# Varying an antibody Fv against Endonuclease I

An arginine on a helix of Endonuclease I stood out at the site studied here. In the starting antibody model, it met acidic side chains from the light chain while lying close to an arginine from the heavy chain. Around it lay a surface rich in lysines and other arginines.

Target sequence: MTSRQQSRQATKKKRLQPQPTSKYKSKFEAAFADSLHKKKIKFTYETISIDYTISYSYRPDFILNDFYCETKGYFSSEDRRKHLVIKKTRPELDIRFCFQNSKTKLTKAKNSISYAKWCERHGFLYCDKFIPTEWYA

Starting Fv: VH: QVQLVQSGAEVKKPGASVKVSCKAFGYTFTNYPMHWVRQAPGQGLEWVGWIDPKSGETNYAQKFQGRVTMTRDTSISTAYMELSRLRSDDTAVYYCARENPPSRTELRNIYWGQGTMVTVSS VL: DIQMTQSPSSVSASVGDRVTIACRASQSVENELNWYQQRPGKAPQLLIYAAIFLASGVPSRFSGSGSGTDFTLTINSLQPEDFATYYCQQDVNSPWTFGGGTKLEIK

Here is the predicted structure of the unmutated complex.
Amino acid sequence: MTSRQQSRQATKKKRLQPQPTSKYKSKFEAAFADSLHKKKIKFTYETISIDYTISYSYRPDFILNDFYCETKGYFSSEDRRKHLVIKKTRPELDIRFCFQNSKTKLTKAKNSISYAKWCERHGFLYCDKFIPTEWYA
Amino acid sequence: QVQLVQSGAEVKKPGASVKVSCKAFGYTFTNYPMHWVRQAPGQGLEWVGWIDPKSGETNYAQKFQGRVTMTRDTSISTAYMELSRLRSDDTAVYYCARENPPSRTELRNIYWGQGTMVTVSS
Amino acid sequence: DIQMTQSPSSVSASVGDRVTIACRASQSVENELNWYQQRPGKAPQLLIYAAIFLASGVPSRFSGSGSGTDFTLTINSLQPEDFATYYCQQDVNSPWTFGGGTKLEIK
């Protein structure tokens, strides 16, 4: 099962309450634990974490000599999260943003931060409409 | 290295004012907003406001409007927070905090001063 | 202002335990949700930013999840140095607001 599939499954909250006497997440798990006890098999339950990864590929909009440029009219929360993952895992990549309007707010609230502030907060260069002269030789 | 060094502890009477300083090292002071956050003893964190050191623009939490003034001196890379008409419930540790420098390769962090204890008692 | 509600207010746990801490915002903060760790007598330190991303130098036993209004910090296999107070904080809107904190104590 992929991490994406596990993530989708994890967003659901419709499971029945566990039985009052069980530390296990289901009657089946409790019965399985009882069978292990009955056979005198030693075990532990939910005592470790094991990290795993899923790989994704990113295709830049524009590939320039020294950097990549993403053009955005709408800069969604999914796009923002993706670019943070890319920055964390591939810090050598120089990805910059060109917005239709970098003053666009992340939320509908008047006092929300803008795309510009988000870029400044997270260490991305950005511009509006056209790349500035200082970005190219 | 980015470092924020704050002024020492203060003891004040109710009705007085206090001015806490925060001197910045290791980055271009005018490039990033400086935030102020306080914490009363045994209590949680409370945002007071921020200042843009380049322009001097400020933004204060409504609770502090009319009592707080944030200033800076760019020649010595120092931000100030002054709180007036002090009362006993202003007793707290006052922190300055700065967002990450912009960098293609640097992940987000927040740099904190060591804190300044302000005690207001009669 | 966006109110941030943390639960529980305190938790007592043993080294090696798994701990979860919840944070709820009164309105959507999108992904702009931070977690801080504060050890006694020290300034807060950023632990998680943008809901799910570890700050530099933070061990992988910490993880964050959630978006919108409901967020969780998880500490797997608790270590002695993890006994501290944890705060959530939103920075999508001004003013920045913090949760009330969750004190994690050794059992």

Numbering runs sequentially along each chain, without an antibody numbering scheme, and that arginine is target R121. Binder residues are marked heavy or light. All structures and outcomes here were computed, so experiments might show different effects on binding. Each trial edited the best design so far, called the incumbent, and was compared with it.

## 1. Heavy P33Y and heavy N100G

Heavy P33Y with heavy N100G gave a far better predicted binder. Neither original residue had made steady contact with the target. The new tyrosine in CDR-H1 rested against target K117, while the glycine in CDR-H3 only grazed target R121. Light E32 also gained contact with target L106.

An aromatic ring can cover the hydrocarbon stem of a lysine, and glycine may have let the loop settle, but their contributions were not separated. Both edits were carried forward.

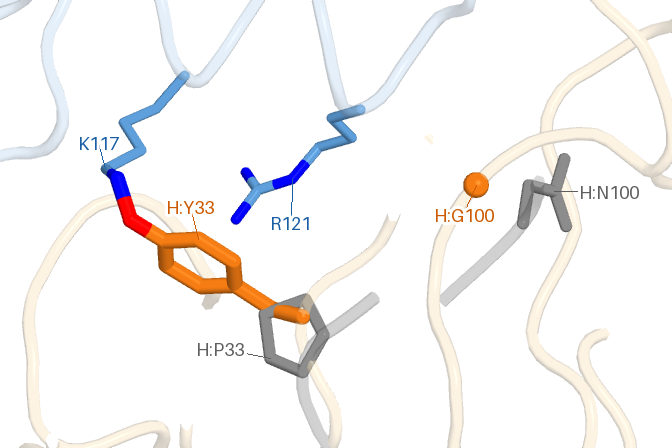
Heavy P33Y and heavy N100G, with old side chains in gray, new ones in orange, and target K117 and R121 in blue. Only one of the repeated predictions is pictured each time, with dashes for its possible hydrogen bonds; the discussion ignores those that don't recur across predictions.

## 2. Light V92L

The calculation disfavored light V92L. This CDR-L3 position kept its main-chain hydrogen bond to target I113, and the longer leucine reached target L106 and T107. Meanwhile, light E30 lost its contact with target T107, so the leucine may have gained ground by crowding a neighbor. Valine stayed.

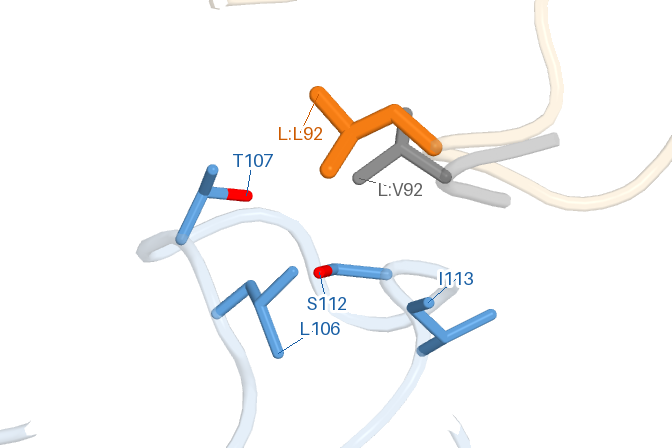
Light V92L beside target L106, T107, S112 and I113.

## 3. Heavy R108Y

Heavy R108Y was favored by the calculation. The CDR-H3 arginine had lain against target R121 and H122, bringing its positive charge close to that of R121. Tyrosine touched the same residues with a neutral ring, which probably relieved repulsion while preserving the fit. This variant became the incumbent.

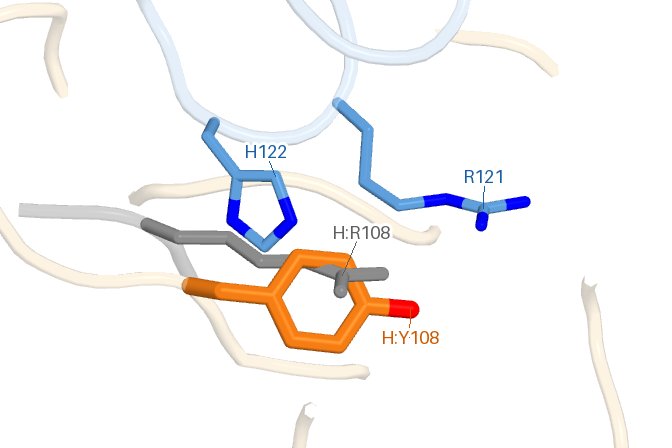
Heavy R108Y with target R121 and H122.

## 4. Heavy L107V and light S94D

Together, heavy L107V and light S94D left predicted binding about the same. In CDR-H3, leucine had touched target K87 and K88, whereas the shorter valine reached only K88. In CDR-L3, aspartate kept the serine's backbone hydrogen bonds to target N111, as main-chain bonds often allow.

Light E32 gained a salt bridge to target R80, and the backbone of light L54 bonded to target K88. With no net advantage, neither edit was kept.

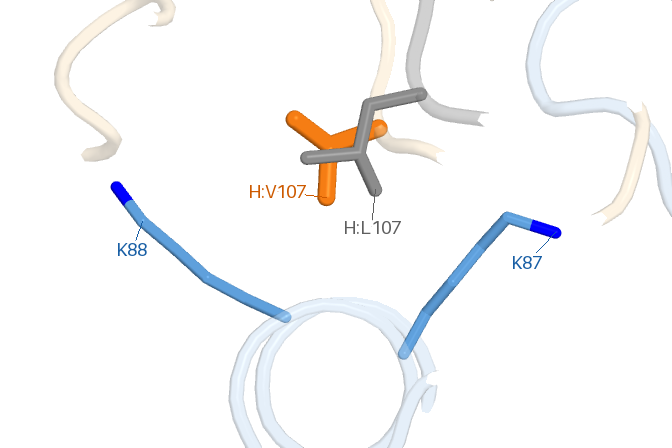
Heavy L107V next to target K87 and K88.

## 5. Heavy R104P

The calculation was largely indifferent to heavy R104P. The CDR-H3 arginine had made a backbone hydrogen bond to target K87, paired with target D94 and leaned on target G123 and L125, but it also sat near the positive target R96. Proline merely brushed target K87, while light R18 gained a salt bridge to target E46. Lost attraction may have been offset by reduced repulsion and that new pairing. The incumbent stood.

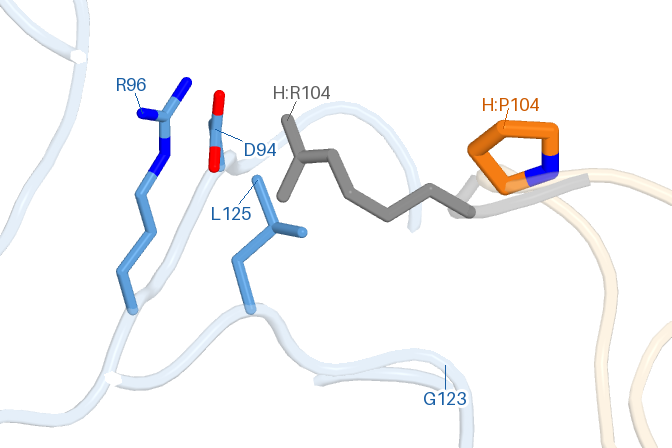
Heavy R104P among target D94, R96, G123 and L125.

## 6. Heavy E99I and light I52L

Combining heavy E99I with light I52L produced a far poorer predicted binder. The CDR-H3 glutamate had formed salt bridges with target K117 and R121, and isoleucine left only a faint contact with R121. In CDR-L2, either side chain at light 52 lay against target R81.

A new hydrogen bond from heavy Y33 to target K117 and a salt bridge from light E32 to target R80 did not compensate. Removing the acid between basic residues was the likelier cause, although it was not tested alone. Both edits were dropped.

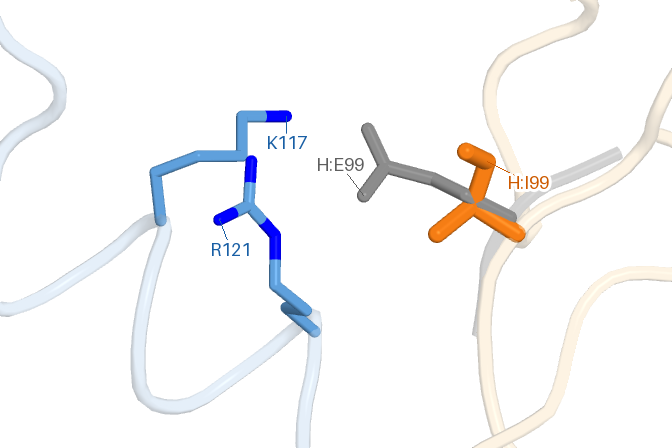
Heavy E99I with target K117 and R121.

## 7. Light E32L

Light E32L made a poorer predicted binder. The CDR-L1 glutamate had touched target L106 and formed a salt bridge with target R121. Leucine contacted target L106 and I113 but could not pair with a charge. Light N31 also lost its hydrogen bond to target R81, and light V92 its contact with target L106. The added nonpolar contact apparently could not repay these losses, and glutamate remained.

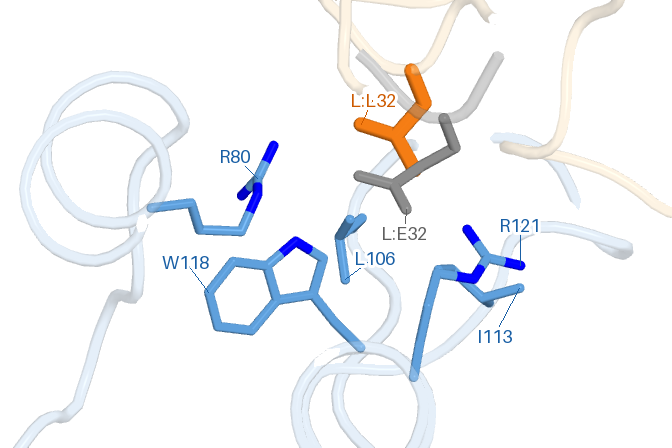
Light E32L amid target R80, L106, I113, W118 and R121.

## 8. Light Y49L and light V92L

Light Y49L paired with light V92L was strongly disfavored by the calculation. The framework tyrosine had rested on target H122, which its replacement scarcely reached. Light L92 again kept the backbone bond to target I113 and touched target L106 and T107, while heavy R104 lost contact with target G123.

Light V92L alone had cost less, suggesting that losing the ring added to the penalty, though that earlier trial used a different incumbent. Neither edit was retained.

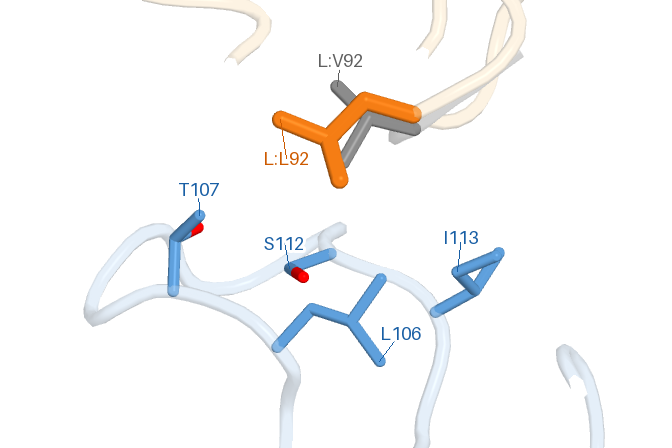
Light V92L near target L106, T107, S112 and I113.

## 9. Heavy Y33G and light Y49W

With heavy Y33G and light Y49W, predicted binding hardly moved. Glycine gave up the tyrosine's contact with target K117, while the larger tryptophan kept target H122 and extended to target L84. Backbone hydrogen bonds appeared from heavy E106 to target K87 and from light A50 to target R81. A loss and a gain may have canceled, or both edits may have mattered little. The incumbent kept its tyrosines.

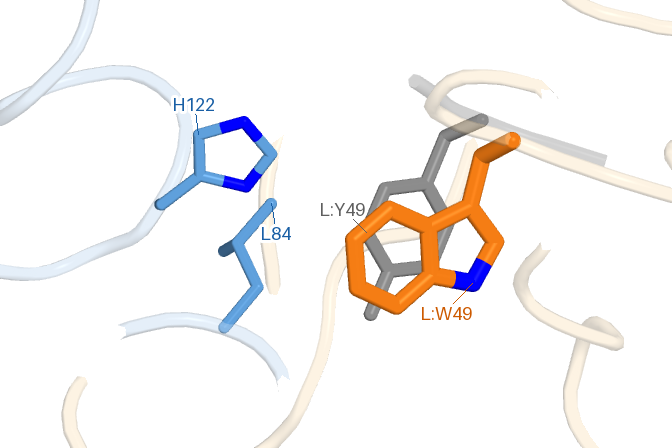
Light Y49W beside target L84 and H122.

## 10. Light N93T and light P95L

Light N93T and light P95L yielded a better predicted binder. In CDR-L3, the asparagine had touched target N111, and the proline had made no steady contact. Threonine reached both target N111 and S112, and leucine also settled against N111. Light E32 gained a salt bridge to target R80, while light S94 lost a hydrogen bond to target N111 but kept their main-chain pairing.

A closer fit along this target loop plausibly helped, though neither edit could be credited alone. Both entered the incumbent.

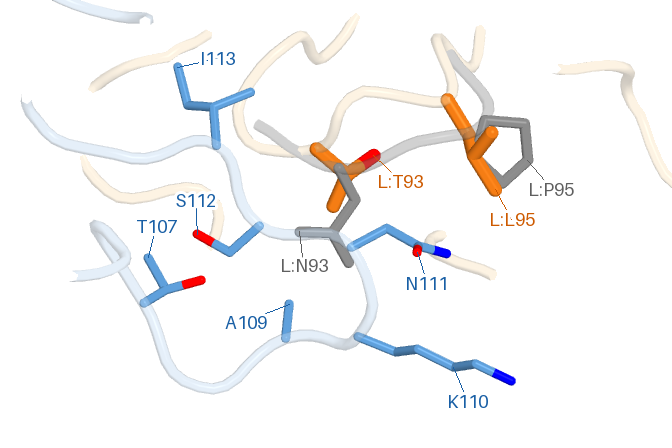
Light N93T and light P95L along target T107, A109, K110, N111, S112 and I113.

## 11. Light Y49I and light L95V

The calculation neither favored nor disfavored light Y49I with light L95V. The smaller side chains kept only glancing contacts with target H122 and N111, respectively. Light E32 exchanged its salt bridge with target R121 for a hydrogen bond to target W118, and heavy R104 lost contact with target G123. The contacts did not explain why these losses cost so little. The incumbent was unchanged.

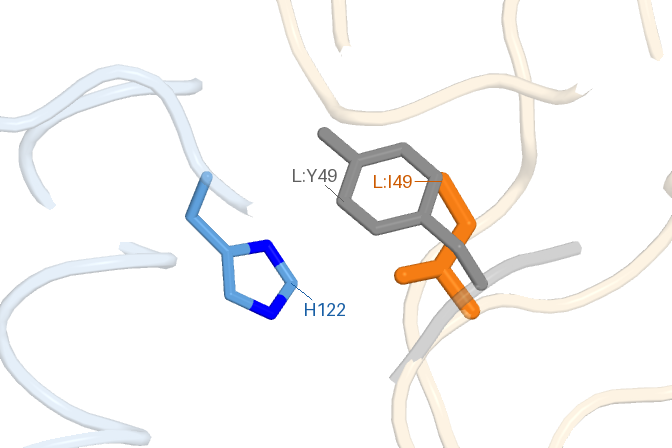
Light Y49I with target H122.

## 12. Heavy L107R

Heavy L107R led to a poorer predicted binder. Leucine had lain along target K87 and K88, whereas arginine touched only K88 and placed a positive charge beside it. Valine had also lost the target K87 contact in trial 4, alongside another edit, with no evident cost, so repulsion seemed the likelier explanation. Leucine was retained.

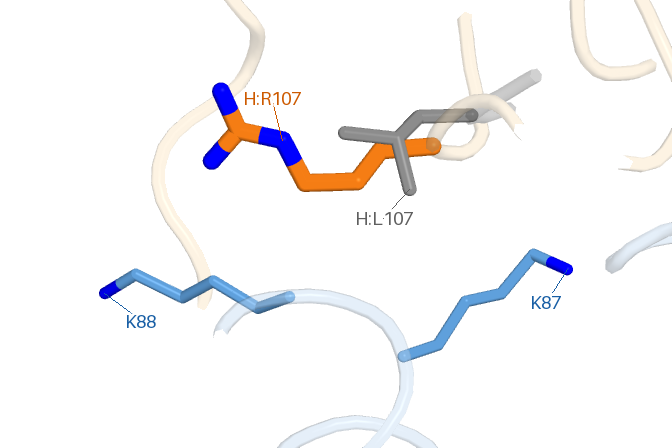
Heavy L107R beside target K87 and K88.

## 13. Heavy P101E

Heavy P101E was disfavored by the calculation. The CDR-H3 proline had lightly touched target R121 and G123. Glutamate instead lay against target E120, an acid on this mostly basic surface. Heavy P102 gained contact with target H122, but heavy R104 lost target G123 and L125. Both charge repulsion and the loss of proline's restraint on the loop may have contributed. Proline stayed.

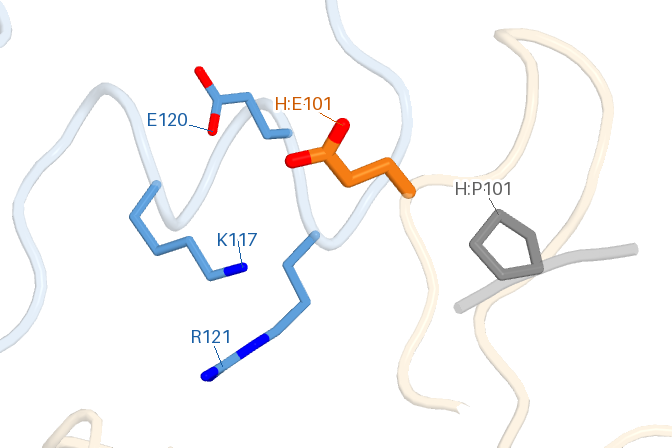
Heavy P101E with target K117, E120 and R121, the old binder overlaid on the new pose.

## 14. Light A50Y

The light A50Y variant was a poorer predicted binder. The CDR-L2 alanine had only skimmed target R81 and L84. Tyrosine pressed against target R80, R81 and L84 and hydrogen-bonded to the backbone of target S77, while light N31 lost its own bond to that backbone. Light E32 gained a hydrogen bond to target W118.

The added contacts did not account for the result, although the ring may have crowded a space suited to a small residue. Alanine was kept.

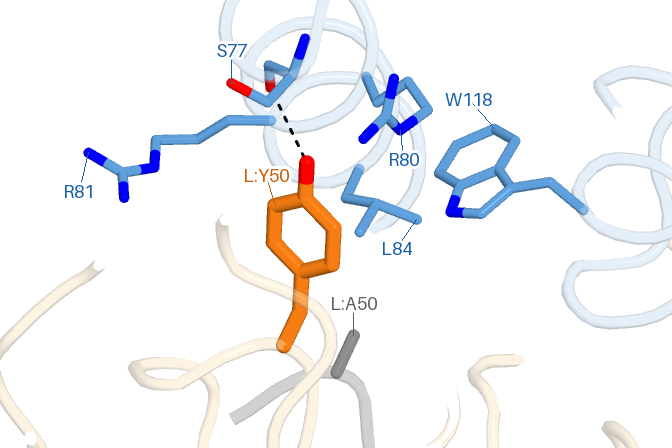
Light A50Y among target S77, R80, R81, L84 and W118.

## The resulting design

The best design was the incumbent from trial 10, a far better predicted binder than the start, with a confidently modelled interface. It carried heavy P33Y, N100G and R108Y, together with light N93T and P95L.

Final Fv: VH: QVQLVQSGAEVKKPGASVKVSCKAFGYTFTNYYMHWVRQAPGQGLEWVGWIDPKSGETNYAQKFQGRVTMTRDTSISTAYMELSRLRSDDTAVYYCAREGPPSRTELYNIYWGQGTMVTVSS VL: DIQMTQSPSSVSASVGDRVTIACRASQSVENELNWYQQRPGKAPQLLIYAAIFLASGVPSRFSGSGSGTDFTLTINSLQPEDFATYYCQQDVTSLWTFGGGTKLEIK

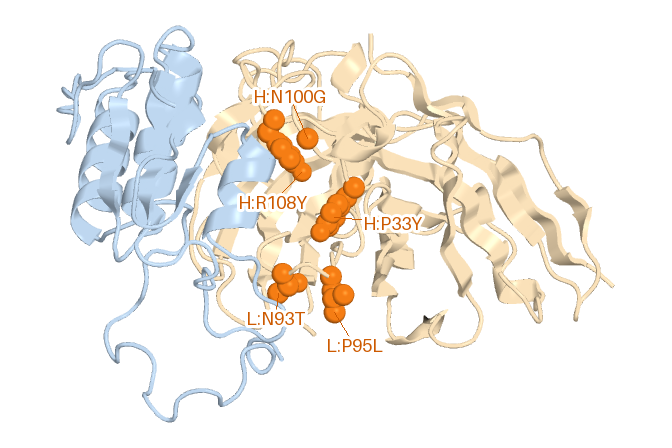
The whole final complex, with the target in pale blue, the binder in pale orange and side chains that differ from the start as orange spheres.

## What this target wants from a binder

The predictions favored acids placed directly against the target's basic residues. Heavy E99 paired with target K117 and R121, light E32 with target R80 and R121, and the unedited light E30 and D91 with target R80 and R121, respectively. Beside these charges, neutral side chains were preferred to arginine: tyrosine at heavy 108 against target R121 and H122, and leucine at heavy 107 along target K87 and K88.

Tyrosine at heavy 33 with glycine at heavy 100 was favored as a pair, as was threonine at light 93 with leucine at light 95. The backbones of light V92 and S94 held the target loop at I113 and N111. Light Y49, I52 and F53 covered target H122, R81, L84 and V85, though paired edits left the need for tyrosine at light 49 or heavy 33 unsettled.

The predictions argued against trading salt-bridging acids for hydrophobic residues, placing an acid beside target E120, and adding bulk at light 50 or 92, even when the larger side chain touched more of the target.